# Shaping a Minibinder Against a DUF2147 Domain

The target is a DUF2147 domain-containing protein from Actinomycetota, and the sequence here may be just one domain of it. Its site is a face of beta strands bordered by loops, carrying hydrophobic, polar and charged side chains.

Target sequence: MLVAALATASLALAGGKPKEGWGADSSFIGRYHVKVTQPGDAGVRGGELTMFIQEEFPGSEEPAGILNLRTKTNNDVVYLKELKRQGARRTAIVKGGSFLGPTIGNFKATMKKPGVLVGRVATKGLGTVRATFHRFSTKPTQ

The binder is an 82-residue miniprotein that meets this face with two helices.

Starting sequence: SETARDIRFLEILLEVLEFNLSMADREYAEELREEGYSPEEVEELVAQFKAQIEGQIAGTKALLELYRARLAEEERRRAERQ

Predicted structure:
């Protein structure tokens, strides 16, 4: 199980304390530009991915994401929950309508190097959207 | 608590939406121009895009208020059980 994580505001602290779980994997936290390689049925043109760790109580870190996808006419926002990792692979369920909404699809990506993901999001409404994600900030908030 | 976690999620979502709104007149409009839309079409599409994001922001703020009230109530009930 890759879900057990320590939240790490210490992403800026090189050589910080050893951590298990998501806290030690600071290579993905941050904000990314979405460079679309396949637009899917919805015609997605670009967007932004924000990856962060939620903390409910000490020792209970949960990775999550917010994926904003622009089409010609819409600003679609979908939510990545139950994020898991296996090596360089990242997977999540995708929720729509709200972060408490129904599961509407899946997200799958491979981390090519810190801050660079290649993958896809697939939902009934969007179709399969393939993209490369390039991190421009290691902070999930401004 | 689960409510506190969800509040944090919503706070981050609000920042994402506000960032996207701030980009509408520059980056989004430029993308449309590069695709050959007329100035009138660009203005109309940007206005529609901004209105949608403004609605999403308003909805997120409303949900934040509800969740913050829920958290306060949860903490009050917890204190009463102590």

All structures and binding effects here are computed predictions, not experimental findings. Each step mutates the best design so far, the incumbent, and is judged against it.

## 1. Ser1 to Leu, Phe19 to Tyr, Glu35 to Asp

Which way does binding move with these mutations at the binder's N-terminus and along helix 1? In the prediction, neither way, so the starting design remains the incumbent.

Position 1 only grazes the target in either form. Tyr19 still rests on the target's Glu48 but leaves Arg31, while the shorter Asp35 keeps the negative charge and the salt bridge to target Arg45. Binder Tyr37 loses its hold on target Lys72, without evident net cost.

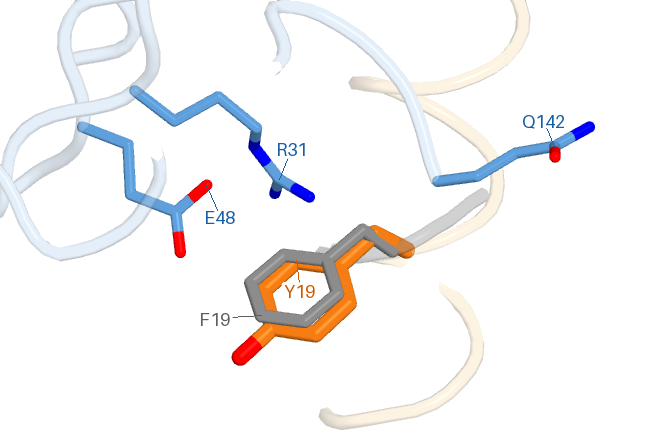
Phe19 to Tyr, with the old side chain gray, the new one orange, and target Arg31, Glu48 and Gln142 blue. Here and below, any dashes link polar atoms that lie close in one sampled model; only those that persist from model to model count as bonds in the text.

## 2. Asp6 to Glu, Glu35 to Arg, Phe49 to Pro

Does this variant gain or lose affinity? It is predicted to lose a great deal and is dropped.

No reliable bound arrangement emerges, so we reason from the incumbent. There, Asp6 touches target Phe99, Glu35 pairs with target Arg45, and Phe49 lies against the target's Arg70, Asn74 and Asn75. Arginine would face a like charge and proline could disrupt helix 2, though we cannot separate their effects.

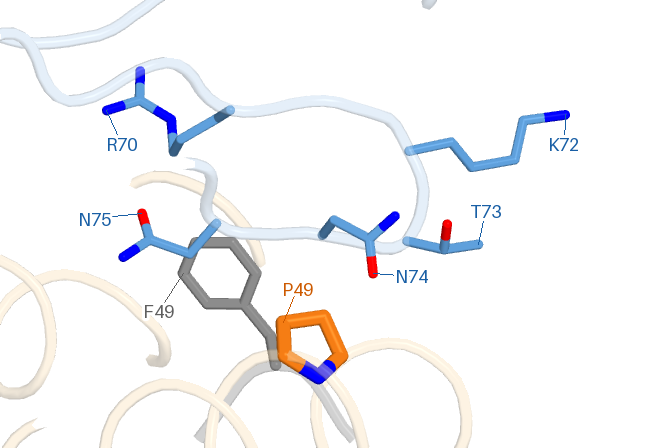
Phe49 to Pro, overlaid on the incumbent's pose near target Arg70, Asn74 and Asn75.

## 3. Phe9 to Leu

Should we expect improvement from a smaller hydrophobic residue here on helix 1? No, expect a steep decline.

Phe9 nestles among the target's Phe52, Gln54, Ala64, Ile66, Tyr79 and Phe99. The leucine variant cannot be placed with confidence, suggesting that this largely hydrophobic pocket needs the broad aromatic ring to fill it. Phenylalanine stays.

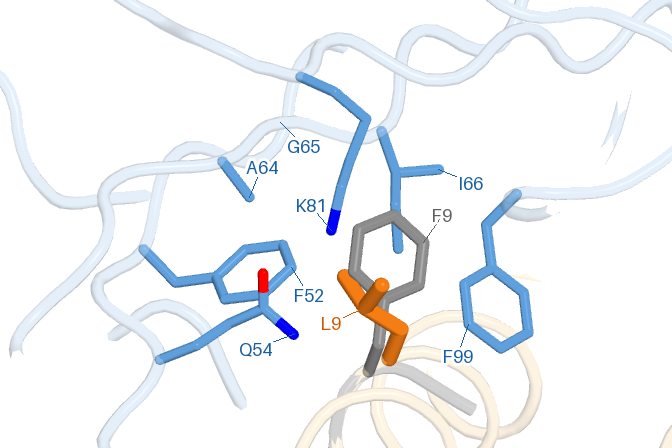
Phe9 to Leu, overlaid on the incumbent's pose among target Phe52, Gln54, Ile66 and Phe99.

## 4. Val16 to Ile

What does one extra carbon do to affinity? It lowers the predicted affinity, and valine stays.

Val16, midway along helix 1, sits against target Thr50. With isoleucine, the binder's placement becomes uncertain. Both residues are hydrophobic and beta-branched, so limited room is the likely explanation.

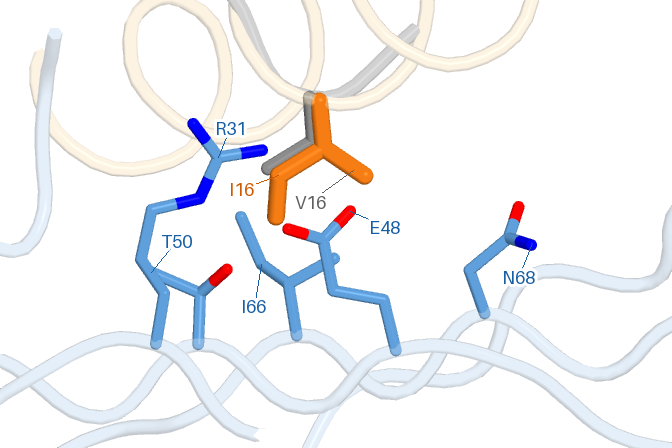
Val16 to Ile, overlaid on the incumbent's pose near target Thr50, Ile66 and Asn68.

## 5. Glu35 to Ala, Gln52 to Ala, Gln56 to Phe

Is binding increased, decreased or unchanged when these polar residues become nonpolar? Computed binding is greatly decreased, and the incumbent stands.

Glu35 supplies the salt bridge to target Arg45. On helix 2, both glutamines hydrogen-bond to the backbone of target Asn75, and Gln56 also bonds to its side chain. The replacement side chains can form none of these bonds, which may be why no convincing complex appears.

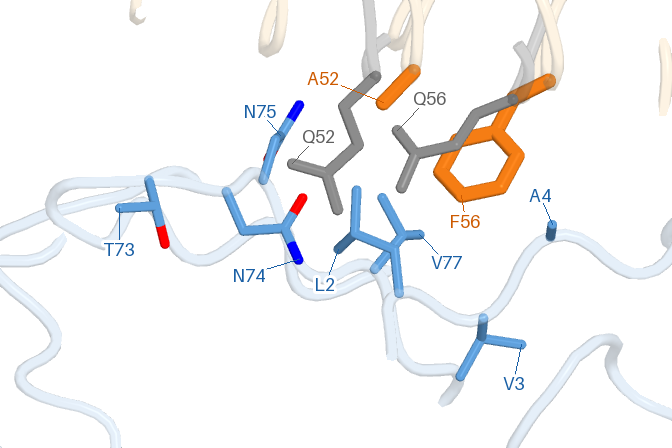
Gln56 to Phe and Gln52 to Ala, with target residues including Thr73, Asn74, Asn75 and Val77.

## 6. Asn20 to Lys

Does lysine make the binder stick better? No, predicted binding is far worse, and the mutation is discarded.

Asn20 on helix 1 hydrogen-bonds to target Asn68. The lysine variant has no dependable bound structure. A long, charged side chain is probably hard to accommodate so close to the strands.

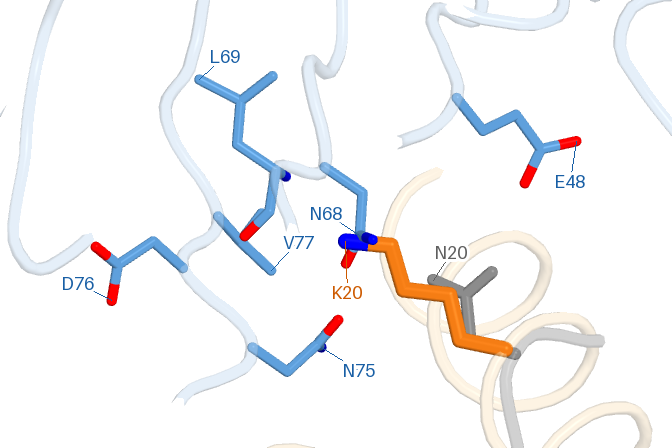
Asn20 to Lys, overlaid on the incumbent's pose near target Glu48, Asn68 and Asn75.

## 7. Tyr28 to Asp

In which direction does aspartate send binding? Sharply downward in the prediction, so tyrosine stays.

From helix 1, Tyr28 reaches a target loop and hydrogen-bonds to the backbone of its Lys72. Aspartate is much shorter and lacks the hydroxyl, so it presumably cannot make that link, although its own contacts are too uncertain to read.

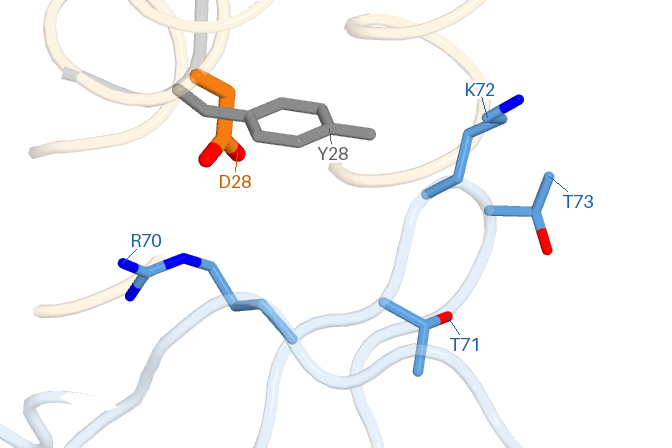
Tyr28 to Asp, overlaid on the incumbent's pose beside target Arg70 through Thr73.

## 8. Phe49 to Trp

Is affinity gained or lost with a larger ring on helix 2? A large gain is predicted, and this variant becomes the incumbent.

Tryptophan keeps phenylalanine's packing against the target's Arg70, Asn74 and Asn75, and adds a hydrogen bond to the Asn74 backbone. Nearby, binder Leu45 settles against target Lys72, and binder Gln52 bonds to the backbone of target Thr73. The benefit may therefore come from a better fit along this whole loop.

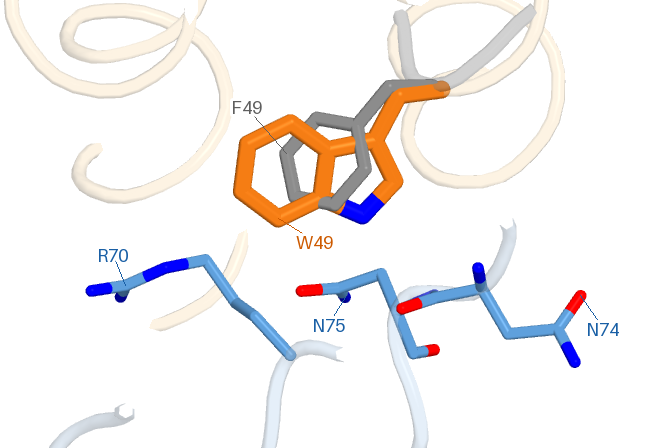
Phe49 to Trp beside target Arg70, Asn74 and Asn75.

## 9. Leu10 to Ile, Leu13 to Arg, Leu63 to Ala

Should replacing these leucines improve the binder? No, a severe decline is expected, and all are retained.

On helix 1, Leu10 contacts target Phe99, and Leu13 covers target Ile66 and Tyr79. Leu63 on helix 2 has no lasting target contact. The variant finds no credible placement. Burying arginine's charge in a hydrophobic patch is the natural suspect, but the other mutations could contribute.

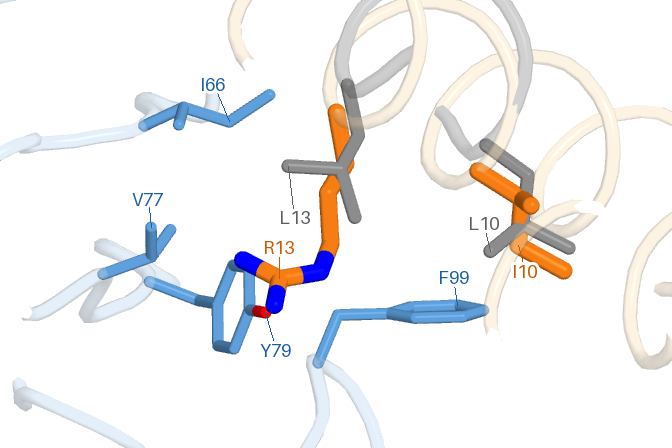
Leu13 to Arg and Leu10 to Ile, overlaid on the incumbent's pose near target Ile66, Val77, Tyr79 and Phe99.

## 10. Arg5 to Met, Leu17 to Phe, Phe19 to Tyr

What do these helix 1 mutations do to affinity? They lower it greatly in the model, and none is kept.

The new complex is unreliable, but the old one offers clues. Arg5 lies along the target's Gln54 to Glu56 and forms a salt bridge with its Glu62, which neutral methionine cannot do. Leu17 only brushes the target, though a ring there might crowd it. Tyr19 seems a less likely cause, having been tolerated in step 1.

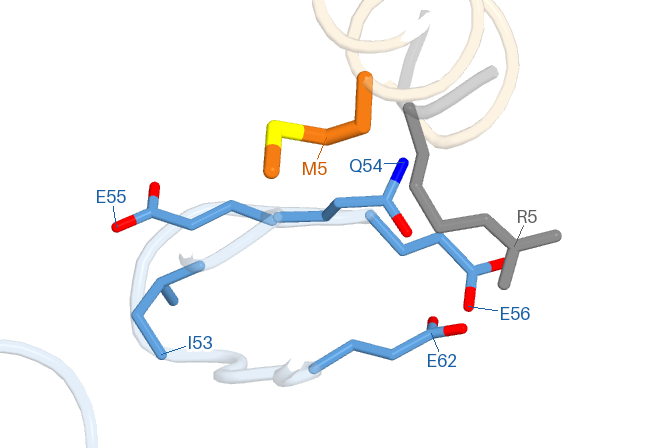
Arg5 to Met, overlaid on the incumbent's pose near target Gln54, Glu55, Glu56 and Glu62.

## 11. Gln52 to Asn

Does a shorter amide leave binding increased, decreased or unchanged? Decreased, by prediction, so glutamine stays.

Gln52 hydrogen-bonds to target Asn74 and to the backbone of target Thr73 and Asn75. Asparagine keeps only the Asn74 bond, and binder Gln56 also loses a bond to target Asn75. The chemistry is the same, so reach appears to matter.

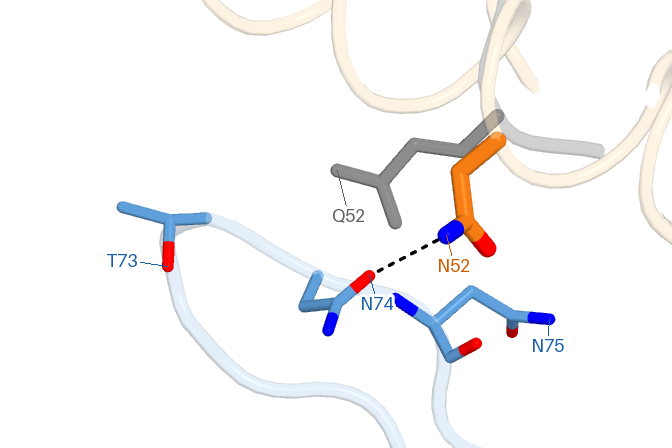
Gln52 to Asn beside target Thr73, Asn74 and Asn75.

## 12. Asn20 to Ser

Will the binder stick better with serine here? Yes, predicted binding improves, and Ser20 joins Trp49 in the incumbent.

Serine preserves the hydrogen bond to target Asn68, while binder Val16 shifts from target Thr50 onto Asn68. Together with the lysine result, this suggests that a small polar residue lets helix 1 sit more comfortably on the strands.

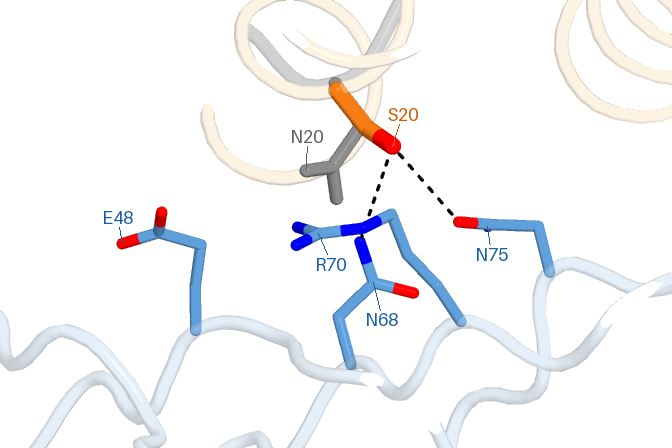
Asn20 to Ser with target Glu48, Asn68, Arg70 and Asn75.

## 13. Ile12 to Tyr

Does binding move up or down with a ring at this helix 1 position? Modelled binding moves down, and isoleucine stays.

Ile12 fits against the target's Phe52, Ile66 and Thr141. Tyrosine keeps Phe52 and Thr141 but trades Ile66 on a strand for Pro140 near the target's C-terminus. It may be too large to tuck into the hydrophobic patch.

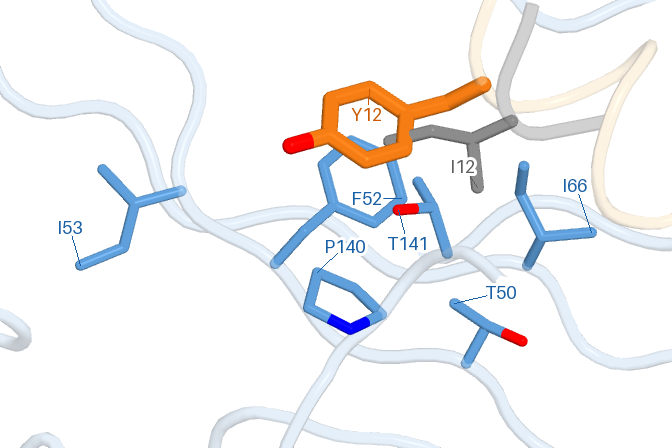
Ile12 to Tyr with target Phe52, Ile66, Pro140 and Thr141.

## 14. Tyr67 to Arg

Does the binder lose or gain affinity from this helix 2 mutation? It is predicted to lose affinity, so the incumbent holds.

Tyr67 merely skims the target's Phe99 and Leu100, and arginine makes no stable contact. These small differences do not really explain the loss, though tyrosine may be a better neighbor for that hydrophobic loop.

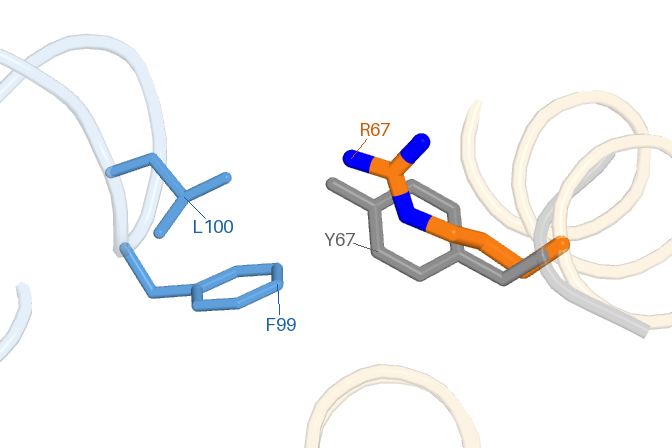
Tyr67 to Arg near target Phe99 and Leu100.

## 15. Arg8 to His, Leu45 to Met, Trp49 to Leu

If we introduce these together, should the binder improve? Yes, improvement is expected, and all three enter the incumbent.

On helix 1, Arg8 hardly reaches target Thr141, whereas His8 lies against target Gln54 and hydrogen-bonds to it. On helix 2, flexible Met45 turns what is now a glancing contact with target Lys72 into steady packing, and binder Tyr28 packs there too. Leu49 keeps target Asn74 and Asn75 but releases Arg70. We cannot conclude that leucine beats tryptophan, since its companions could be masking a cost.

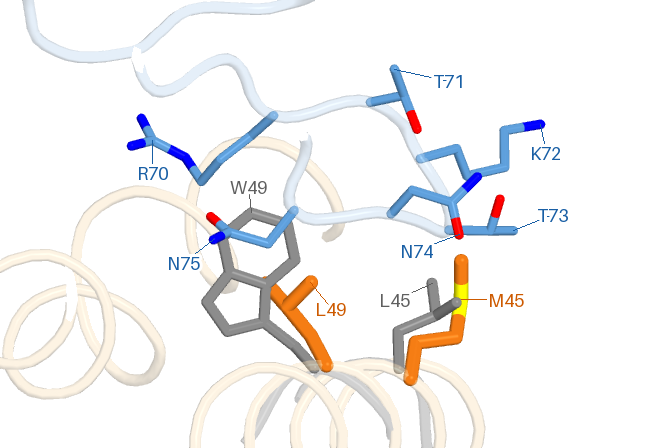
Trp49 to Leu and Leu45 to Met beside target Arg70 through Asn75.

## 16. Asp6 to Tyr, His8 to Arg, Arg26 to Asn

What happens to affinity with these helix 1 mutations? Computed affinity falls, and the variant is set aside.

Position 6 moves from target Phe99 to Leu100, and restoring Arg8 removes histidine's bond and packing with target Gln54. Position 26 has no steady target contact either way. The result fits a useful role for His8 without isolating it.

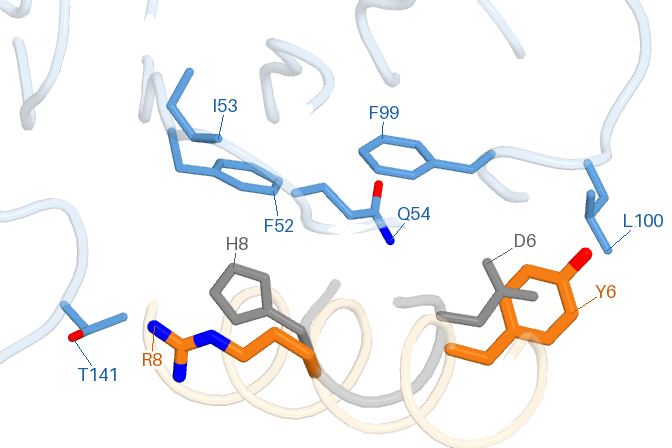
His8 to Arg and Asp6 to Tyr with target Gln54, Phe99, Leu100 and Thr141.

## What this target wants

The best design is that of step 15, predicted to bind far better than the start. Its net mutations are Arg8 to His, Asn20 to Ser, Leu45 to Met and Phe49 to Leu.

Final sequence: SETARDIHFLEILLEVLEFSLSMADREYAEELREEGYSPEEVEEMVAQLKAQIEGQIAGTKALLELYRARLAEEERRRAERQ

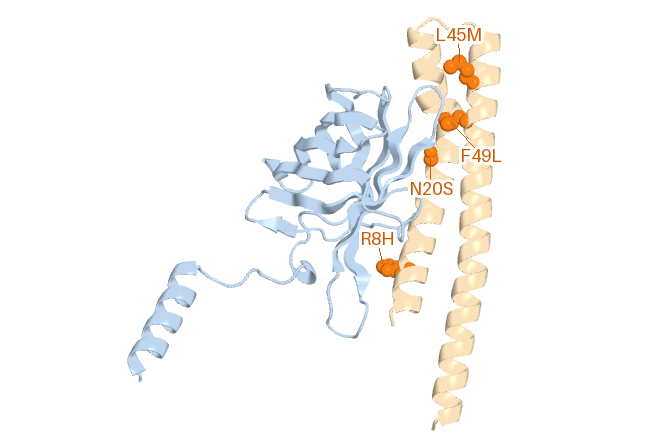
The final complex, with the target pale blue, the binder pale orange, and side chains that differ from the start as orange spheres.

On helix 1, the predictions favor a hydrophobic face over the target's Phe52, Ile66, Tyr79 and Phe99, built from aromatic Phe9 and aliphatic Leu10, Ile12 and Leu13. Near target Asn68 they favor compact residues, valine at 16 and serine at 20. Around this core, the best design pairs Arg5 with target Glu56 and Glu62, His8 with target Gln54, Glu27 and Glu31 with target Arg70, and Glu35 with target Arg45.

Along the target's Lys72 to Asn75, the predictions favor side chains long enough to hydrogen-bond to the backbone, as the binder's Tyr28, Gln52 and Gln56 do. They also favor hydrophobic packing from position 49, either tryptophan or leucine accompanied by Met45 and His8.

They disfavor shrinking binder positions 9, 28 or 52, enlarging 12, 16 or 20, and replacing Tyr67 with arginine. Charge at 13, proline at 49 and loss of the salt bridges also look risky, although that evidence comes only from combined mutations.